Scientist: Our target is a MORN repeat protein from Chitinophagaceae, and the sequence may be just one domain of it. The binder is a 64-residue minibinder.
Target: MKIKHAYAKLLFRLFIILAIPFAGHAQKTKTANQPVYGKYGCTASRFSGGQIEYTPKGSFVIKANGTYTYYGFKEPSNGKFTVDKDGNLLFTGGYFNGGKAEKIDRPNKFFLTAPGISEHRWTCGLVN
Starting binder: QNFGGYEIDEDEIEVARELEELYRELKAANPDLAERFEAEADNGSKDVDEYQEIIAKYRRKLRQ
What does the site look like?

Colleague: It is mostly strands with neighbouring loops. The target offers greasy and aromatic side chains, including Phe47, Ile52, Tyr54, Phe111 and Trp122, among basic ones: Arg46, Arg106, Lys109 and Arg121. The binder meets it with an early loop, three helices and the loop between helices 2 and 3. Keep in mind that everything here, structures and binding effects alike, is computed, and none of it has been measured.

Scientist: Could you give me your verdict on glutamate 38 to valine, in helix 2: a help, a hindrance, or neither for binding?

Colleague: Neither, really, by prediction, so the working design stays as it is. Glu38 packs on the target's Phe47 and Ser48, and its side chain hydrogen-bonds to the backbone of target Gly49. Val38 keeps only the Phe47 contact. Valine's greasy surface suits that phenylalanine, which may offset the lost hydrogen bond.

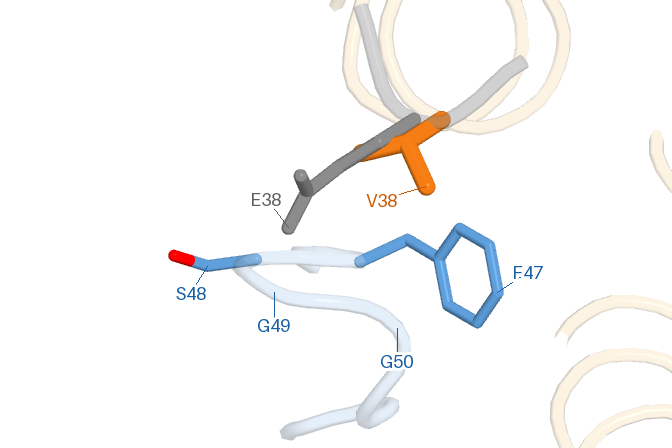
Glutamate 38 to valine, with the old side chain in gray, the new one in orange and the target's Phe47, Ser48, Gly49 and Gly50 in blue. Only one of the repeated predictions is pictured each time, with dashes for its possible hydrogen bonds; a bond that most other predictions lack is treated as absent in the text.

Scientist: Does aspartate 11 to tryptophan, in helix 1, improve binding to the target?

Colleague: No, it's predicted to be roughly neutral, and the mutation isn't kept. Asp11 forms a salt bridge with the target's Arg106, while Trp11 has hardly any contact with it. Binder Asp47 picks up a salt bridge to that arginine instead, though binder Val48 stops packing there. The original salt bridge may simply be worth little.

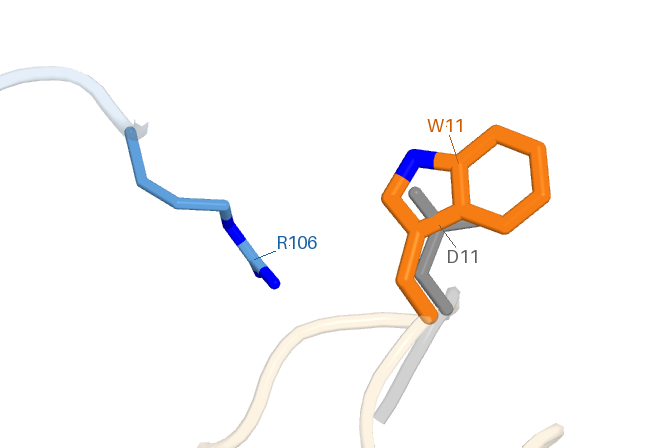
Aspartate 11 to tryptophan, shown with the target's Arg106.

Scientist: Next is a pair: glycine 5 to alanine in the early loop, and leucine 19 to tyrosine in helix 1. Does it cost us anything in binding?

Colleague: Yes, the model expects binding to be lost, so neither mutation is carried forward. In the working design, Gly5 shares a backbone-to-backbone hydrogen bond with the target's Cys42, and Leu19 packs on target Phe47. The double mutant has no pose we can trust, so its new contacts are unknown. Both replacements are bulkier, and either or both may fit poorly.

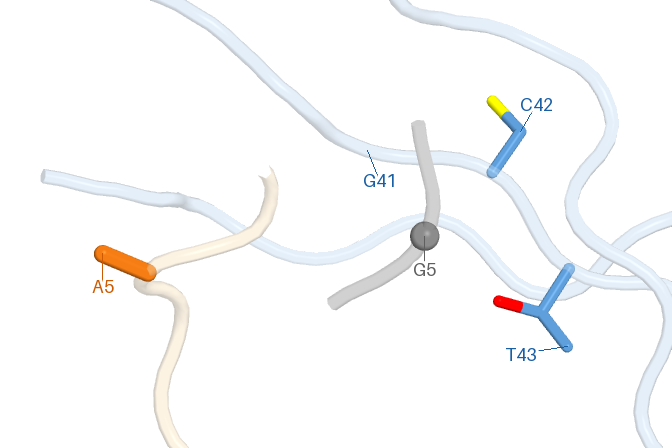
Glycine 5 to alanine, laid onto the earlier design's pose, with the target's Gly41, Cys42 and Thr43.

Scientist: Could glutamate 38 to leucine, together with glutamate 50 to methionine in helix 3, weaken the interaction?

Colleague: Yes, it likely weakens it, and by a large margin in the predictions. The working design is unchanged. Glu38 has the contacts we discussed, and Glu50 packs on the target's Phe111 and forms a salt bridge with target Arg121. Methionine has no charge to offer that arginine, a plausible part of the loss. Still, the pair has no reliable pose, and the two effects can't be separated.

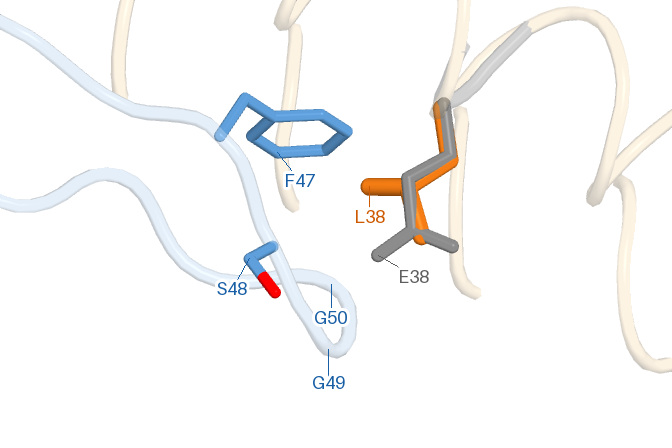
Glutamate 38 to leucine, laid onto the earlier design's pose, with the target's Phe47, Ser48, Gly49 and Gly50.

Scientist: What's your verdict on glutamate 20 to valine in helix 1 plus aspartate 42 to methionine in helix 2: a help, a hindrance, or neither?

Colleague: A hindrance, and a large one by prediction; neither is kept. Glu20 packs on the target's Gln51, and its side chain hydrogen-bonds to the backbone of target Ile52. Asp42 packs on target Phe47, hydrogen-bonds to that residue's backbone and forms a salt bridge with target Arg46. Both mutations remove an acid, and losing the charge opposite Arg46 may hurt. With no dependable pose, the blame can't be divided.

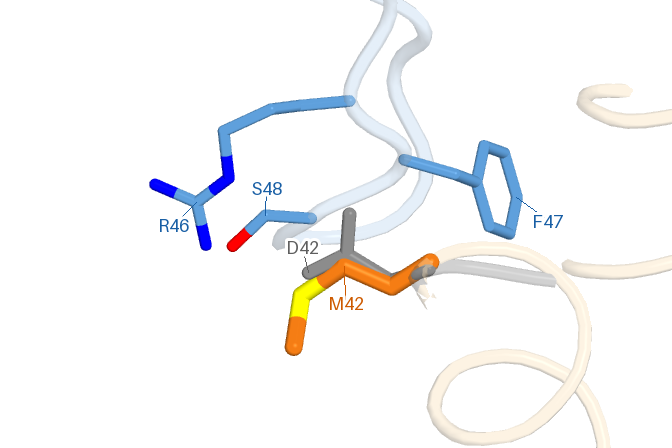
Aspartate 42 to methionine, laid onto the earlier design's pose, with the target's Arg46, Phe47 and Ser48.

Scientist: Does aspartate 11 to asparagine improve binding to the target?

Colleague: No, it's roughly neutral in the predictions, and we keep Asp11. Asparagine is close to aspartate in size but uncharged, and it holds no lasting contact with the target. The salt bridge to target Arg106 goes, as does the packing of binder Val48 on that residue. As with tryptophan here, that salt bridge seems to add little.

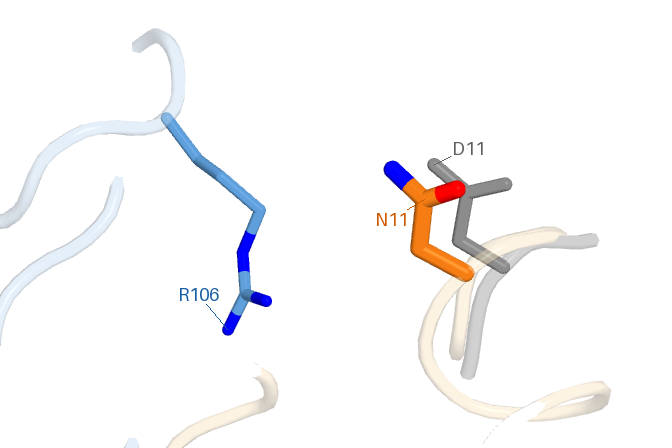
Aspartate 11 to asparagine, shown with the target's Arg106.

Scientist: Does alanine 41 to isoleucine, in helix 2, cost us anything in binding?

Colleague: Yes, a loss is predicted, and Ala41 stays. Ala41 packs its small side chain on the target's Phe47. Isoleucine is greasy too, but larger, so crowding is a reasonable guess. The modelled pose isn't dependable enough to show it.

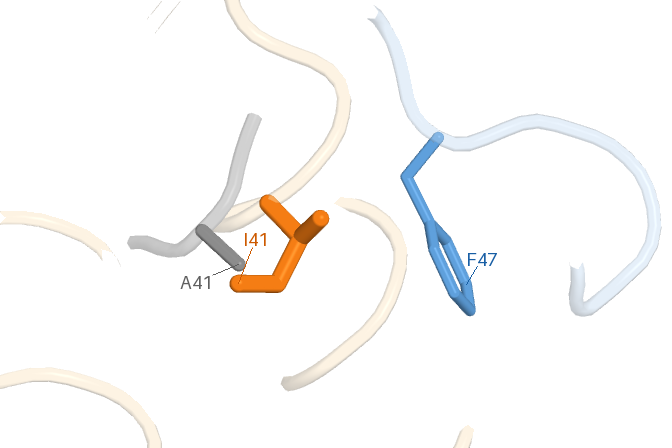
Alanine 41 to isoleucine, shown with the target's Phe47.

Scientist: Could glutamate 20 to arginine weaken the interaction with the target?

Colleague: Unlikely; it's predicted to strengthen it, so Arg20 joins the working design. Arg20 still packs on the target's Gln51 but gives up the side-chain hydrogen bond to the backbone of target Ile52. Elsewhere, binder Tyr6 gains a hydrogen bond to target Thr43, and the backbone of binder Glu7 gains one to target Lys109. Binder Tyr6 also leaves target Cys124, binder Ile8 leaves target Tyr54, and binder Asp9 loses its salt bridge with Lys109. The new hydrogen bonds may explain the gain; the contacts at position 20 itself don't.

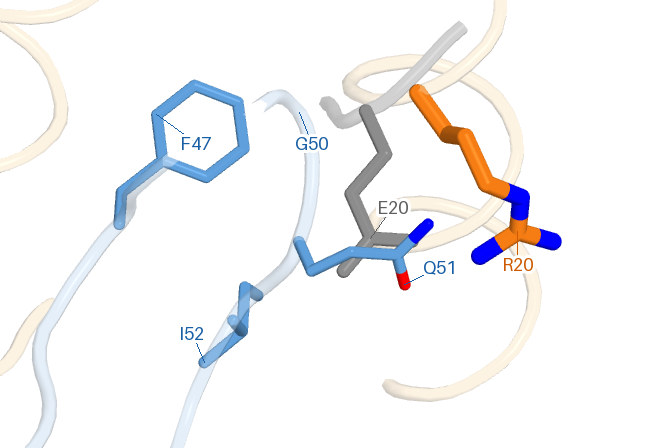
Glutamate 20 to arginine, shown with the target's Phe47, Gly50, Gln51 and Ile52.

Scientist: Now arginine 20 to serine, with valine 48 to glutamine in helix 3. Help, hindrance, or neither?

Colleague: A hindrance, by prediction, so Arg20 and Val48 remain. Ser20 swaps the packing on target Gln51 for a side-chain hydrogen bond to the backbone of target Gly50. Gln48 still packs on target Arg106 and adds a hydrogen bond to it. But the pose shifts, and the hydrogen bonds from binder Tyr6 to Thr43 and binder Glu7 to Lys109 disappear, along with binder Asp9's salt bridge to Arg106. Those losses may outweigh the local gains, whichever mutation causes them.

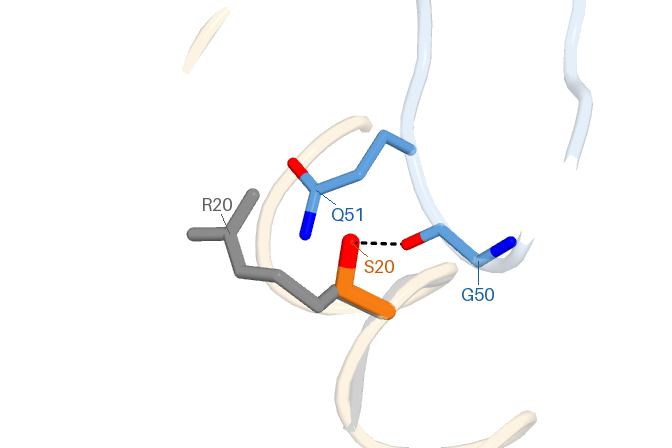
Arginine 20 to serine, with the old binder laid onto the new pose and the target's Gly50 and Gln51 drawn.

Scientist: Does glutamate 38 to aspartate improve binding?

Colleague: No, it makes predicted binding much worse, and Glu38 stays. Oddly, Asp38 keeps the packing on target Phe47 and Ser48, and its side chain hydrogen-bonds to the backbones of both Gly49 and Gly50. The hydrogen bonds from binder Tyr6 and Glu7 to the target are lost again, but the contacts don't really account for so large a drop.

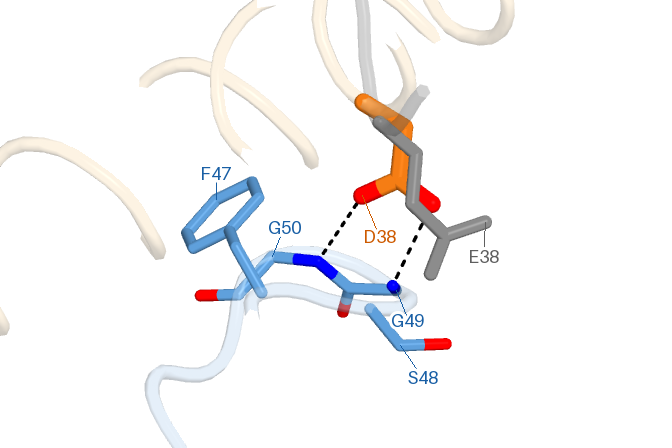
Glutamate 38 to aspartate, shown with the target's Phe47, Ser48, Gly49 and Gly50.

Scientist: Does phenylalanine 37 to leucine in helix 2, paired with glutamate 50 to aspartate, cost us anything?

Colleague: Yes, a large loss of binding is expected, and neither is adopted. Leu37 still packs on the target's Phe47, as Phe37 does. Asp50 keeps the negative charge, but it makes only slight contact with target Arg121 and the salt bridge is gone. Aspartate's shorter side chain may be the reason, though the pairing leaves Leu37's share open.

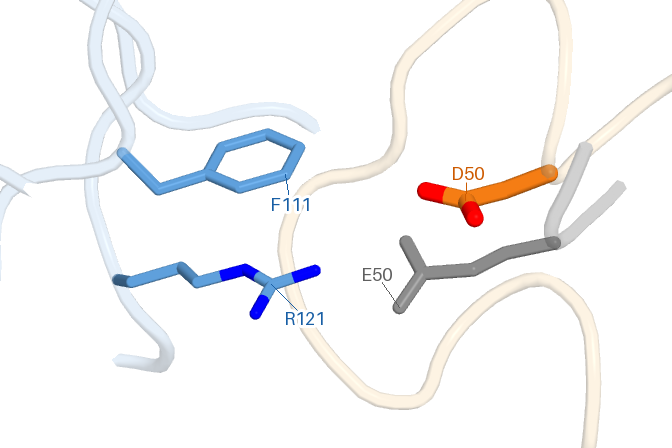
Glutamate 50 to aspartate, shown with the target's Phe111 and Arg121.

Scientist: Could aspartate 47 to serine, in the loop before helix 3, weaken the interaction?

Colleague: Unlikely; it should strengthen it, according to the predictions, and Ser47 enters the working design. Both Asp47 and Ser47 pack on the target's Phe111, so the listed contacts don't change. One possible reason is that an uncharged side chain sits more comfortably against that greasy ring.

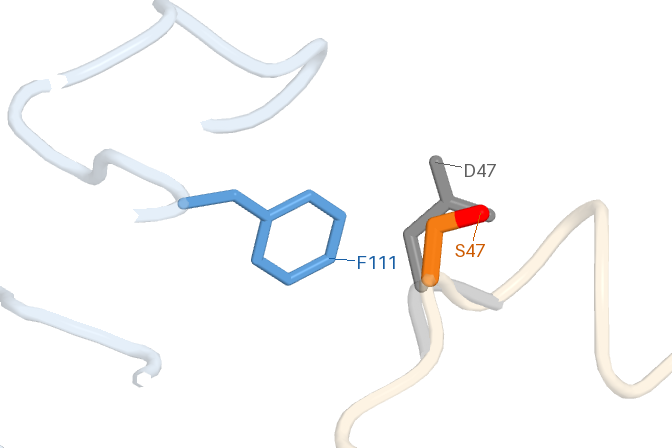
Aspartate 47 to serine, shown with the target's Phe111.

Scientist: Your verdict on alanine 41 to glutamate with glutamate 50 to histidine?

Colleague: A hindrance, with a large predicted loss; both original residues stay. Ala41 packs on target Phe47, where glutamate would bring both bulk and charge. Glu50's salt bridge with target Arg121 needs an acid, which histidine isn't. Either change could be harmful, but the pose is too uncertain to tell them apart.

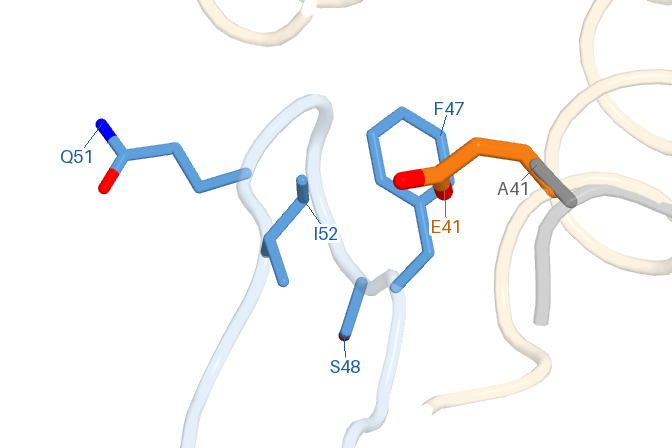
Alanine 41 to glutamate, laid onto the earlier design's pose, with the target's Phe47, Ser48, Gln51 and Ile52.

Scientist: Does phenylalanine 3 to methionine, with glutamate 7 to aspartate, improve binding? Both are in the early loop.

Colleague: No, it makes binding worse in the predictions, and the working design holds. Phe3 packs on the target's Tyr54; Met3 instead makes a backbone-to-backbone hydrogen bond with target Gly58. Asp7 loses the backbone hydrogen bond to target Lys109 that Glu7 makes, and binder Tyr6 loses its bond to Thr43. Giving up an aromatic partner for Tyr54 may matter too, but the two mutations aren't separated.

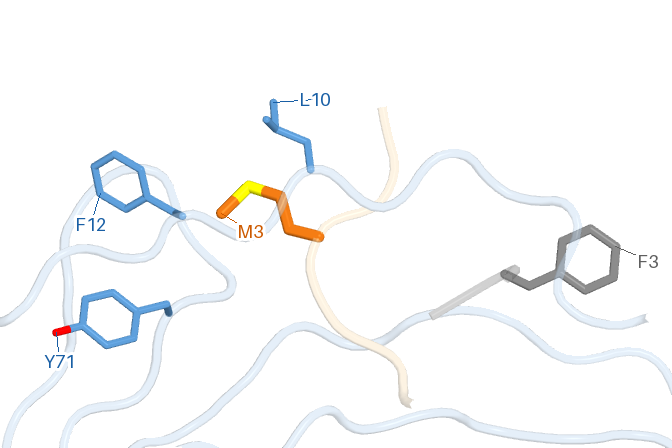
Phenylalanine 3 to methionine, with the old binder laid onto the new pose and the target's Leu10, Phe12 and Tyr71 drawn.

Scientist: Does serine 45 to proline, with lysine 46 to leucine, cost us anything? These sit in the loop between helices 2 and 3.

Colleague: No, it's predicted to gain binding, and both mutations are carried forward. Pro45 loses Ser45's side-chain hydrogen bonds to the target's own Ser45 and to the backbone of target Arg121. It keeps the backbone hydrogen bond to Arg121 and packs on that residue and target Phe111. Residue 46 makes only slight contact either way. Removing lysine's positive charge near Arg121 may help, but the credit belongs to the pair.

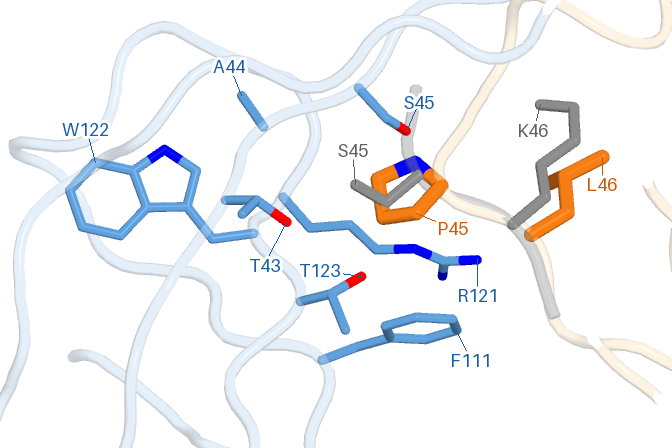
Serine 45 to proline and lysine 46 to leucine, shown with the target's Thr43, Ala44, Ser45, Phe111, Arg121, Trp122 and Thr123.

Scientist: Could tyrosine 6 to tryptophan weaken the interaction?

Colleague: Yes, it likely weakens it, so Tyr6 stays. Trp6 actually touches more of the target, adding Cys42 and Cys124 to Gly41, Thr43, Lys109, Thr123 and Gly125. What it lacks is tyrosine's hydroxyl, and the hydrogen bond to target Thr43 goes with it. That may count for more than the extra packing.

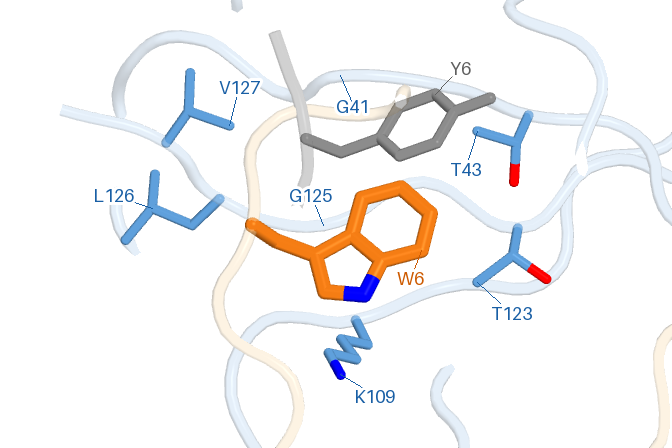
Tyrosine 6 to tryptophan, shown with the target's Gly41, Thr43, Lys109, Thr123, Gly125, Leu126 and Val127.

Scientist: And isoleucine 8 to proline, in the same loop: help, hindrance, or neither?

Colleague: A hindrance, and a large one by prediction; Ile8 is kept. Ile8 has only slight contact with target Lys109, and Pro8 has none that lasts. The bigger changes are next door: binder Tyr6 loses its hydrogen bond to Thr43, and binder Asp9 and Glu12 stop packing on target Arg106. Proline's rigidity may disturb the loop.

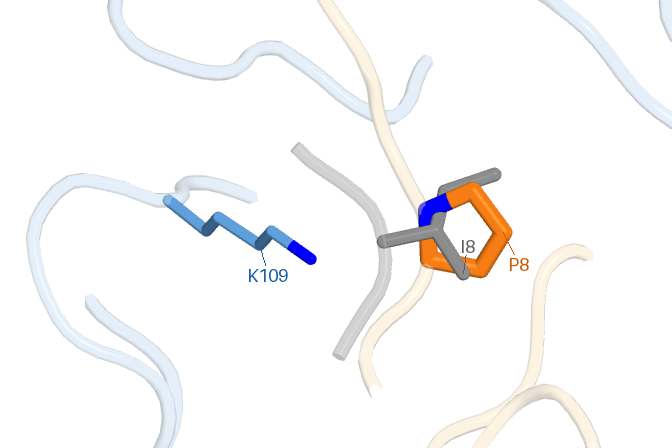
Isoleucine 8 to proline, shown with the target's Lys109.

Scientist: So where does that leave us?

Colleague: The best design carries glutamate 20 to arginine, aspartate 47 to serine, serine 45 to proline and lysine 46 to leucine. It's predicted to bind far better than the start, with a confidently modelled interface.
Final binder: QNFGGYEIDEDEIEVARELRELYRELKAANPDLAERFEAEADNGPLSVDEYQEIIAKYRRKLRQ

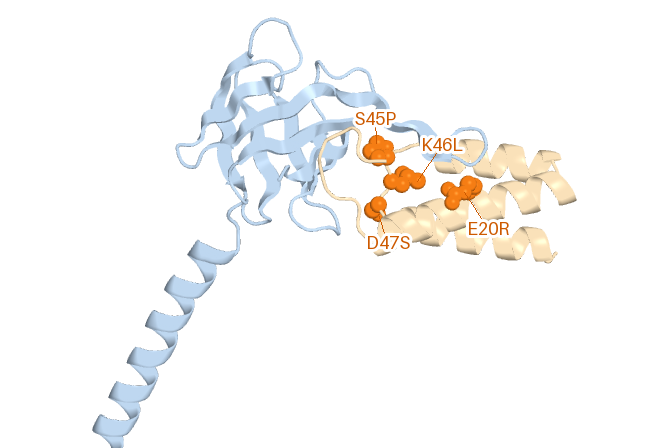
The whole final complex, with the target in pale blue, the binder in pale orange and the side chains that differ from the start as orange spheres.

Scientist: What does this target want from a binder?

Colleague: The predictions favor a tyrosine at 6, able both to pack and to hydrogen-bond to target Thr43, in a loop without proline at 8. Around target Phe47, they favor a small residue at 41; isoleucine alone does worse there. Position 38 is subtle: valine is tolerated, yet aspartate is costly for reasons the contacts don't show.

Acids facing the basic residues look valuable at 42, opposite Arg46, and at 50, opposite Arg121. Every replacement at 50 comes with a large loss, but always alongside another mutation, and 42 is tested only in a pair. Not every salt bridge matters, since 11 tolerates losing its charge.

Arginine suits 20, and an uncharged serine suits 47 against Phe111. Proline at 45 with leucine at 46 helps as a pair. Avoid adding bulk at 41, and be wary of changing 5 with 19, or 3 with 7: both pairs are predicted to hurt, with the culprit unresolved.